# Sequence replacements in a minibinder against ribosomal protein L7ae

The target is the 50S ribosomal protein L7ae from a Clostridiales bacterium.

Target sequence: MSRNEKIAAYLGFSVKSRKIVYGYESVIATGKRLYLVLCDNELAENSFKKVMRYAEIKQIPVRKMASLSDYFGGKAIKCVGLAEENLASAVVKELNKQSEVGTDE

Starting binder sequence: DYEEQVLRYAEEVREIFEEKGYEVDIEAMLEHLMVFFSVEAEGKRAFFIIYLDKEKGKWTIVSYALKDEDEEFAEEIERELAEKLGLELA

Backbone model:
């Protein structure tokens, strides 16, 4: 299984199990416990600042990634919150491999 | 022991698909209490996790297909494994 396939699967499992929040406004407003926030590199700067403030207060990790919407059927989704701890941890593990190598997807 | 159960599910999944002659790639993710695996047969491919749902206290299976045309393949295997292994559907 490739790294990109693993990330797609973990996000897909999060969708299928209803452990995901879509959009920066919903992420900031959610009452759900989030374990990871993913932001598209193209998320508007003001929106990203609001997400970072929220995540800092809640002590939730935030990761930027390219083409986030591609994982969700091409919907214009630039921010998601993951609500399942083990799936979120699995995504971070795969993203760290890409970040450490400095390779884009 | 939850880690032992993860390992048992991984072995059971391997045995089931070896018997069918399907290609399977399994990762027992003990740190996450999950079994992550893919199944491939006849040009179709799907991904699965078996994990412990802490709210229900029950071992649960979820499937995912990268291609829309493989969704039925994924769902069929999900139901079969849920029945054979006594897993909840998400």
């Amino acid at each position: 299984m490739s790294r990109n396939e693993k990330i797609a699967a973990y996000l897909g499992f999060s969708v299928k199990s209803r452990k995901i929040v879509y959009g920066y406004e919903s992420v900031i407003a959610t009452g759900k416990r989030l374990y990871l926030v993913l932001c598209d590199n193209e998320l508007a700067e003001n929106s990203f600042k609001k997400v970072m403030r929220y995540a800092e207060i809640k002590q939730i990790p935030v990761r930027k990634m390219a083409s986030l919407s591609d994982y969700f059927g091409g919907k214009a989704i630039k921010c998601v919150g993951l609500a399942e701890e083990n799936l979120a941890s699995a995504v971070v593990k795969e993203l760290n491999k890409q970040s450490e190598v400095g390779t884009d997807e | 022991d939850y880690e032992e159960q993860v390992l048992r599910y991984a072995e059971e999944v391997r045995e089931i698909f070896e018997e069918k002659g399907y290609e399977v790639d399994i990762e027992a993710m003990l740190e996450h209490l999950m079994v992550f695996f893919s199944v491939e047969a006849e040009g179709k491919r799907a991904f699965f996790i078996i994990y412990l749902d802490k709210e229900k206290g029950k071992w649960t299976i979820v499937s995912y297909a990268l291609k829309d045309e493989d969704e039925e393949f994924a769902e069929e295997i999900e139901r079969e494994l849920a029945e054979k292994l006594g897993l909840e559907l998400a």

All structures and binding outcomes described here come from computation, and none has been measured.

## The binder's sheet and the target's N-terminal helix

The first mutant combines F36L, R45K and F47H and is predicted to weaken binding. In the starting design, F36 and F47 project from neighbouring strands onto the target's M1, A9 and F13. Both new side chains lose A9, and H47 also leaves target E5, although K45 keeps the salt bridge to it. Shrinking both residues together probably leaves this largely nonpolar surface poorly covered.

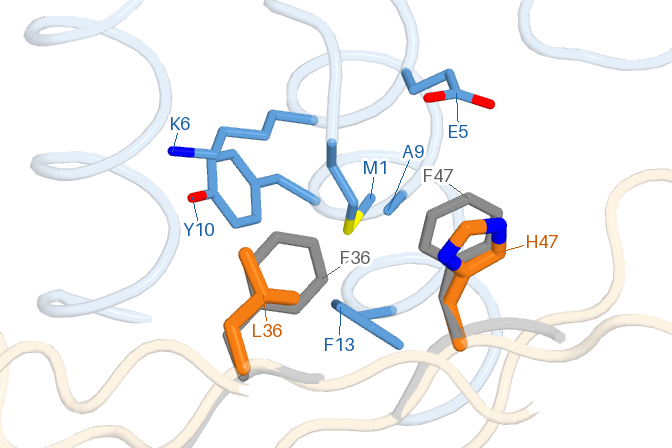
F36L and F47H beside target M1, A9 and F13, with old side chains in gray, new ones in orange and target residues in blue. Each close-up shows one of several predicted models, with close polar atoms joined by dashes; the description keeps to bonds found in a majority of the models.

Computed binding also goes down with E31A, F36E and L66F. E36 forms a salt bridge with target K6 and a hydrogen bond to Y10, but abandons the packing on M1, A9 and F13. A31 cannot pair with target K93, while F66 adds contact with M1. The new polar bonds seem a poor exchange for nonpolar packing, and the starting design remains the parent sequence.

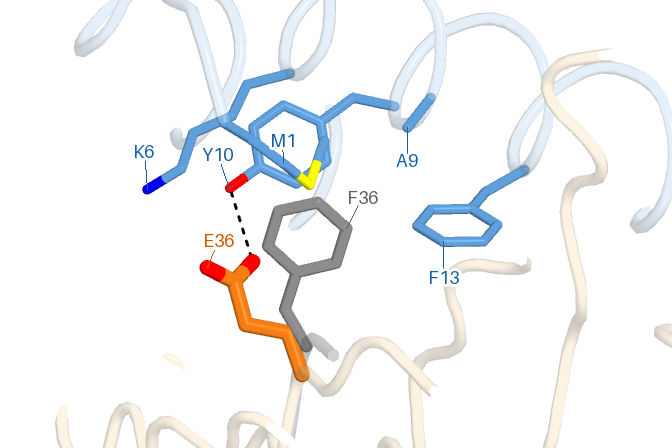
F36E with target M1, K6, A9, Y10 and F13.

## The loop at position 32 and the adjoining strands

H32F, Y64H and D68P together are predicted to strengthen binding. In the binder's loop, F32 keeps the backbone hydrogen bond to target N86 and trades a hydrogen bond to S89 for packing along S89, A90 and K93. H64 gives up target A8 and A9, and P68 makes no lasting contact. Broader packing in the loop may help, but no replacement is isolated. This mutant becomes the parent sequence.

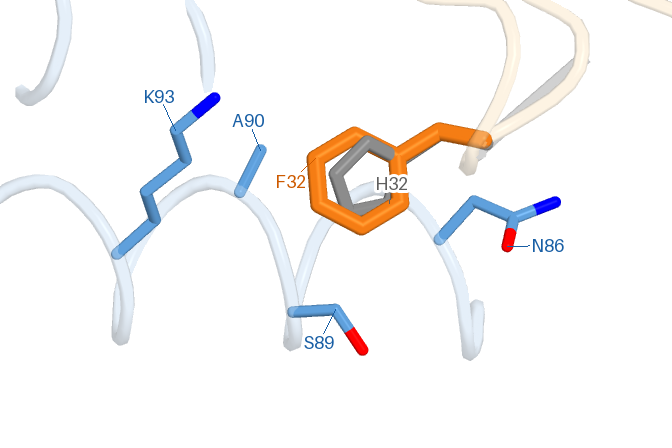
H32F against target N86, S89, A90 and K93.

The combination of D25E, F32H and I49A is predicted to be tolerated, leaving the parent sequence in place. E25 holds target M1 as aspartate did, and A49 retains F13 but loses L87. H32 recovers the hydrogen bond to target S89 and releases K93, so the neutral result cautions against crediting the previous gain to F32 alone.

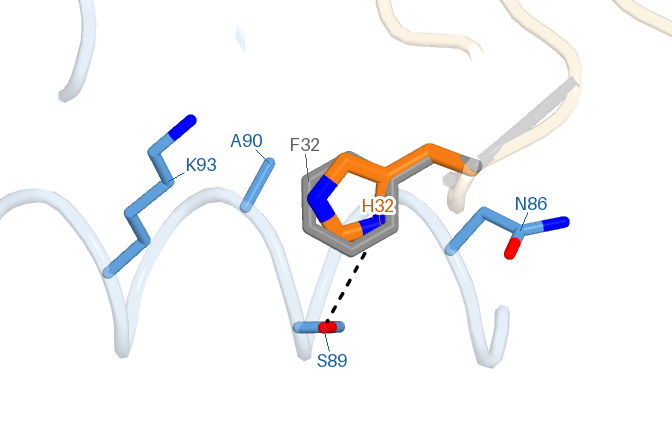
F32H with target N86, S89, A90 and K93.

A mutant carrying M34I, F36L and I49A is predicted to boost binding and becomes the parent sequence. I34 packs on target N86 and L87 as methionine did, while L36 loses A9 and A49 loses L87. Elsewhere, binder Y51 reaches target E84, the L52 backbone bonds to N86, and S63 gains a hydrogen bond to K16. Smaller side chains may let the sheet settle closer to the target. F36L also appeared in the first mutant, so its value may depend on its neighbours, including an intact F47.

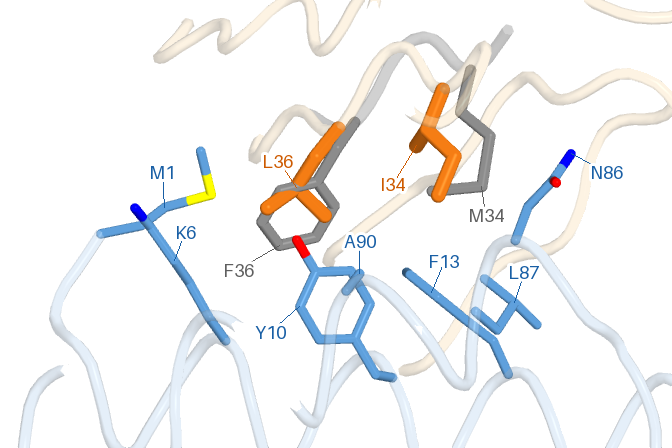
F36L and M34I with target M1, K6, Y10, F13, N86 and L87.

With E19A, L52Y and L66M, computed binding is essentially unchanged, and the replacements are not retained. Binder position 19 has no persistent target contact, and Y52 preserves the bond to target N86, which is made through the backbone. M66 packs on target A8 and A9, to no evident benefit.

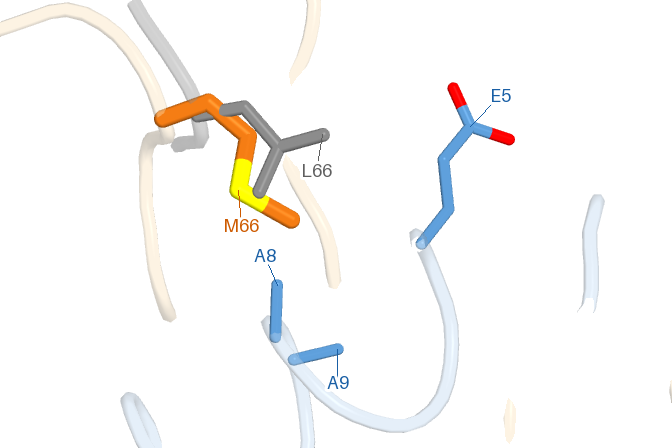
L66M near target E5, A8 and A9.

I34K, F37M and A49G are predicted to be severely damaging. K34 gains a salt bridge with target E84 but puts a charge beside the nonpolar L87. G49 all but loses target F13, and position 37 remains marginal to the interface. Binder Y51, L52 and K54 also lose their contacts with target E84, N86 and E85, respectively. A partly buried charge and a flexible glycine within a strand could each unsettle the sheet.

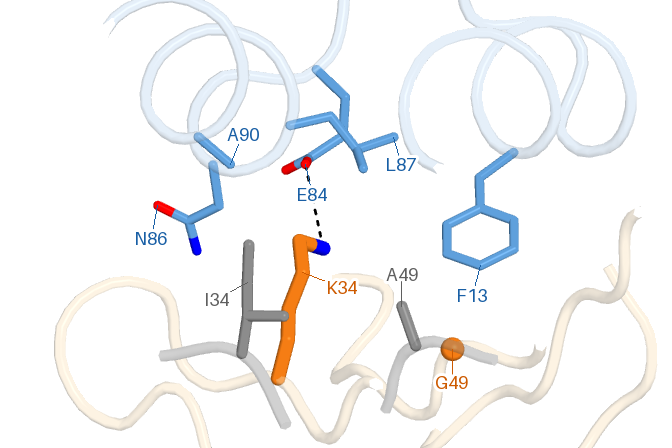
I34K and A49G with target F13, E84, N86 and L87.

## The third strand and its flanking loops

Computed binding goes down for F47Y, F48K and Y51H. Y47 keeps the parent's packing and adds a hydrogen bond to target E5, H51 still rests on E84, and position 48 only grazes F13. These contacts do not explain the decline, although hydrogen bonds from binder L52 to target N86 and from S63 to K16 disappear. Lysine at 48 may disturb the binder's own fold.

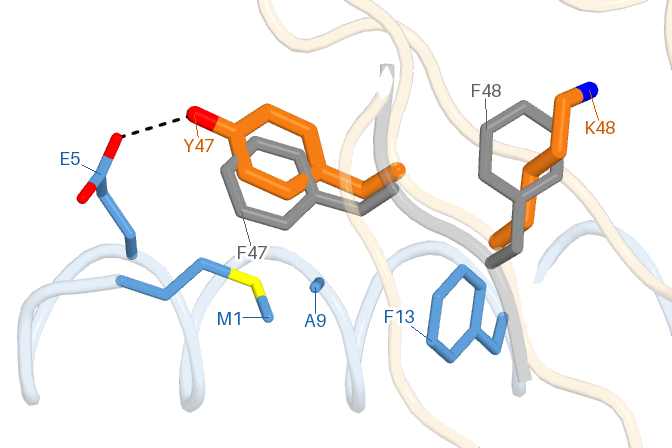
F47Y and F48K with target M1, E5, A9 and F13.

The next mutant, F32Y with F37V and L52V, is predicted to diminish binding. Y32 reproduces the contacts of phenylalanine, and V37 loses only a glancing contact with target M1. V52 no longer makes the backbone bond to target N86, and binder E31 parts from K93. These losses may add up, but the cause is uncertain.

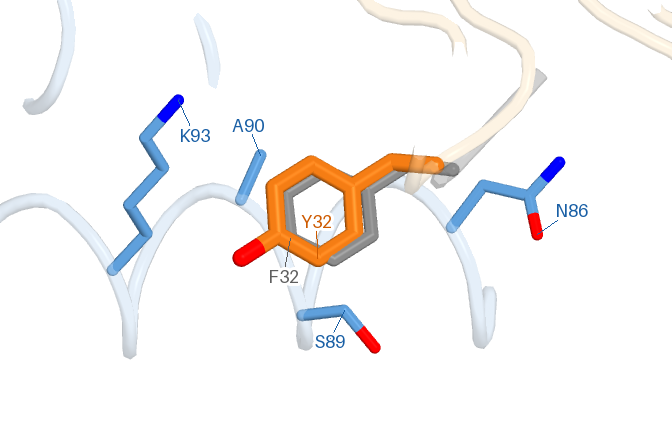
F32Y alongside target N86, S89, A90 and K93.

F48W, K54N and H64F are predicted to be tolerated as a group. N54 exchanges a salt bridge with target E85 for hydrogen bonds to E85 and N86. F64 extends over target A8 and A9, while W48 stays at the margin of F13. The added packing brings no net gain, and the parent sequence stands.

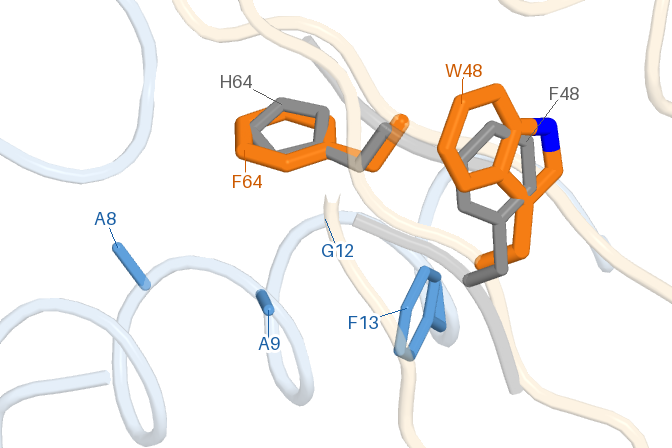
H64F and F48W with target A8, A9, G12 and F13.

Computed binding likewise holds steady with F32L, F48L and E78K, which are not carried forward. L32 keeps the backbone bond to target N86 and packs on S89 and A90, though not K93. L48 remains peripheral, and K78 forfeits a salt bridge to target K16. Neither that pairing nor a ring at 32 appears essential.

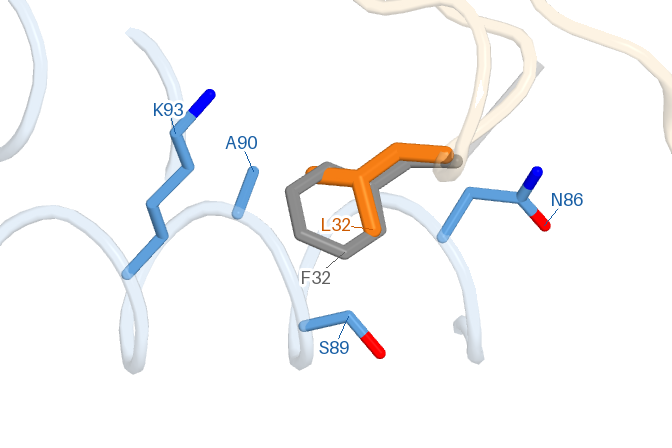
F32L with target N86, S89, A90 and K93.

F32Q, L52Q and S63Y are also predicted to leave binding about level, so the parent sequence is kept. Q32 hydrogen-bonds to target S89 while packing on S89 and A90, and both Q32 and Q52 retain their backbone bonds to N86. Y63 packs against target K16 instead of hydrogen-bonding to it. These positions seem able to accommodate quite different chemistry.

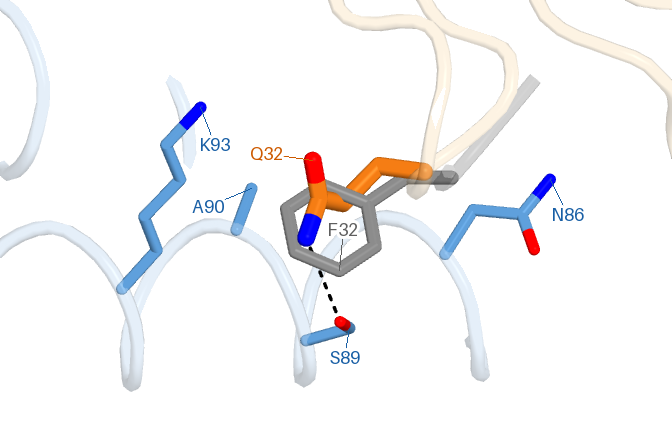
F32Q with target N86, S89, A90 and K93.

The replacements E31D, F47K and F48V are predicted to weaken binding. The shorter D31 scarcely reaches target K93, and V48 stays peripheral. K47 still lies on target M1, A9 and F13 but loses E5, while binder R45 loses its salt bridge to E5 and packing on M1 thins. A charged chain is plausibly a poor substitute for a phenyl ring on this surface.

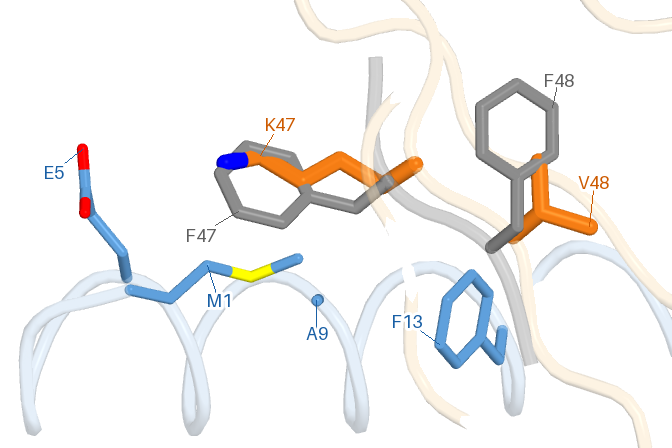
F47K and F48V with target M1, E5, A9 and F13.

## Contacts around the target's K16 and E84

Computed binding hardly moves with I26L, K54L and E78Q, and the parent sequence is unchanged. Position 26 only brushes target M1 in either form. L54 packs on target E85 and N86 in place of a salt bridge, and Q78 lets go of K16. Both ion pairs appear dispensable, perhaps because water competes for exposed charges.

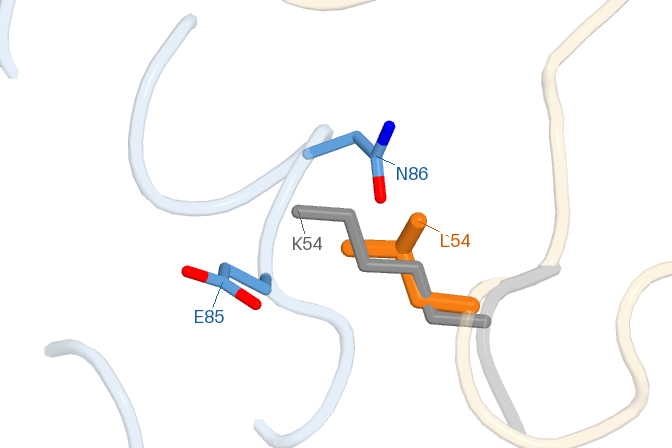
K54L beside target E85 and N86.

D25Y, V62Y and S63Q are predicted to be damaging. Y25 packs on target M1 but loses the hydrogen bond to its backbone. Y62 keeps target F13 while shifting from K16 to S17, and Q63 bonds to K16 through its side chain alone. Binder L52 also loses its bond to target N86, suggesting that the added bulk displaces the sheet.

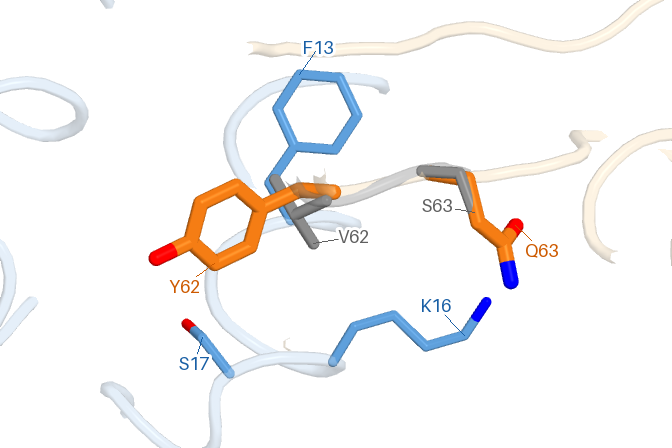
V62Y and S63Q with target F13, K16 and S17.

Combining F48W, Y51D and K54L is predicted to diminish binding. Where Y51 packed on target E84, D51 brings a negative charge close to another. L54 now barely reaches target E85 and N86, and W48 is again marginal. Because F48W and K54L each appeared in tolerated mutants, repulsion at position 51 is the likeliest cause.

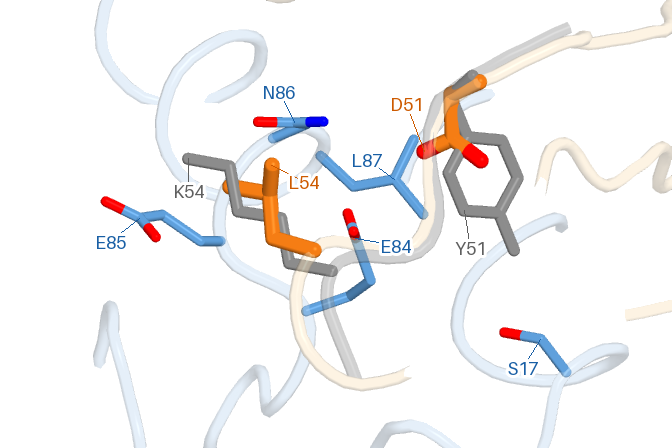
Y51D and K54L near target E84, E85, N86 and L87.

## The interface as a whole

The best design carries H32F, M34I, F36L, I49A, Y64H and D68P. It is predicted to bind far more strongly than the starting design, and its modelled interface is of high confidence.

Final binder sequence: DYEEQVLRYAEEVREIFEEKGYEVDIEAMLEFLIVLFSVEAEGKRAFFAIYLDKEKGKWTIVSHALKPEDEEFAEEIERELAEKLGLELA

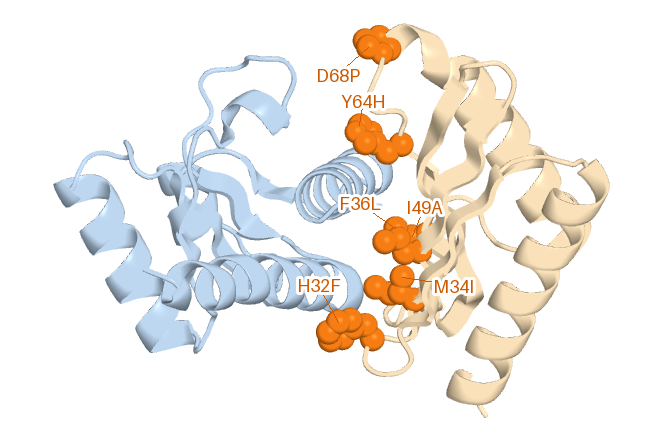
The final complex, with the target in pale blue, the binder in pale orange and side chains that differ from the start as orange spheres.

The predictions favor a largely nonpolar sheet laid across the target's M1, A9, Y10, F13 and L87. Since replacements were always made in groups, individual preferences are inferences. Binder position 47 does best as phenylalanine, accompanied by compact hydrophobic residues: isoleucine at 34, leucine at 36, alanine at 49 and valine at 62. Around this centre, the favored design keeps an acidic residue at 25 for the backbone of target M1, a basic one at 45 for E5, tyrosine at 51 against E84, and backbone hydrogen bonds from 32 and 52 to N86.

Position 32 accepts phenylalanine, histidine, leucine or glutamine against target S89 and A90, and the salt bridges from binder positions 54 and 78 appear optional. The predictions argue against charges at 34, 36 or 47, even when a new salt bridge forms, and against glycine at 49, added bulk at 62 and an acidic residue facing target E84.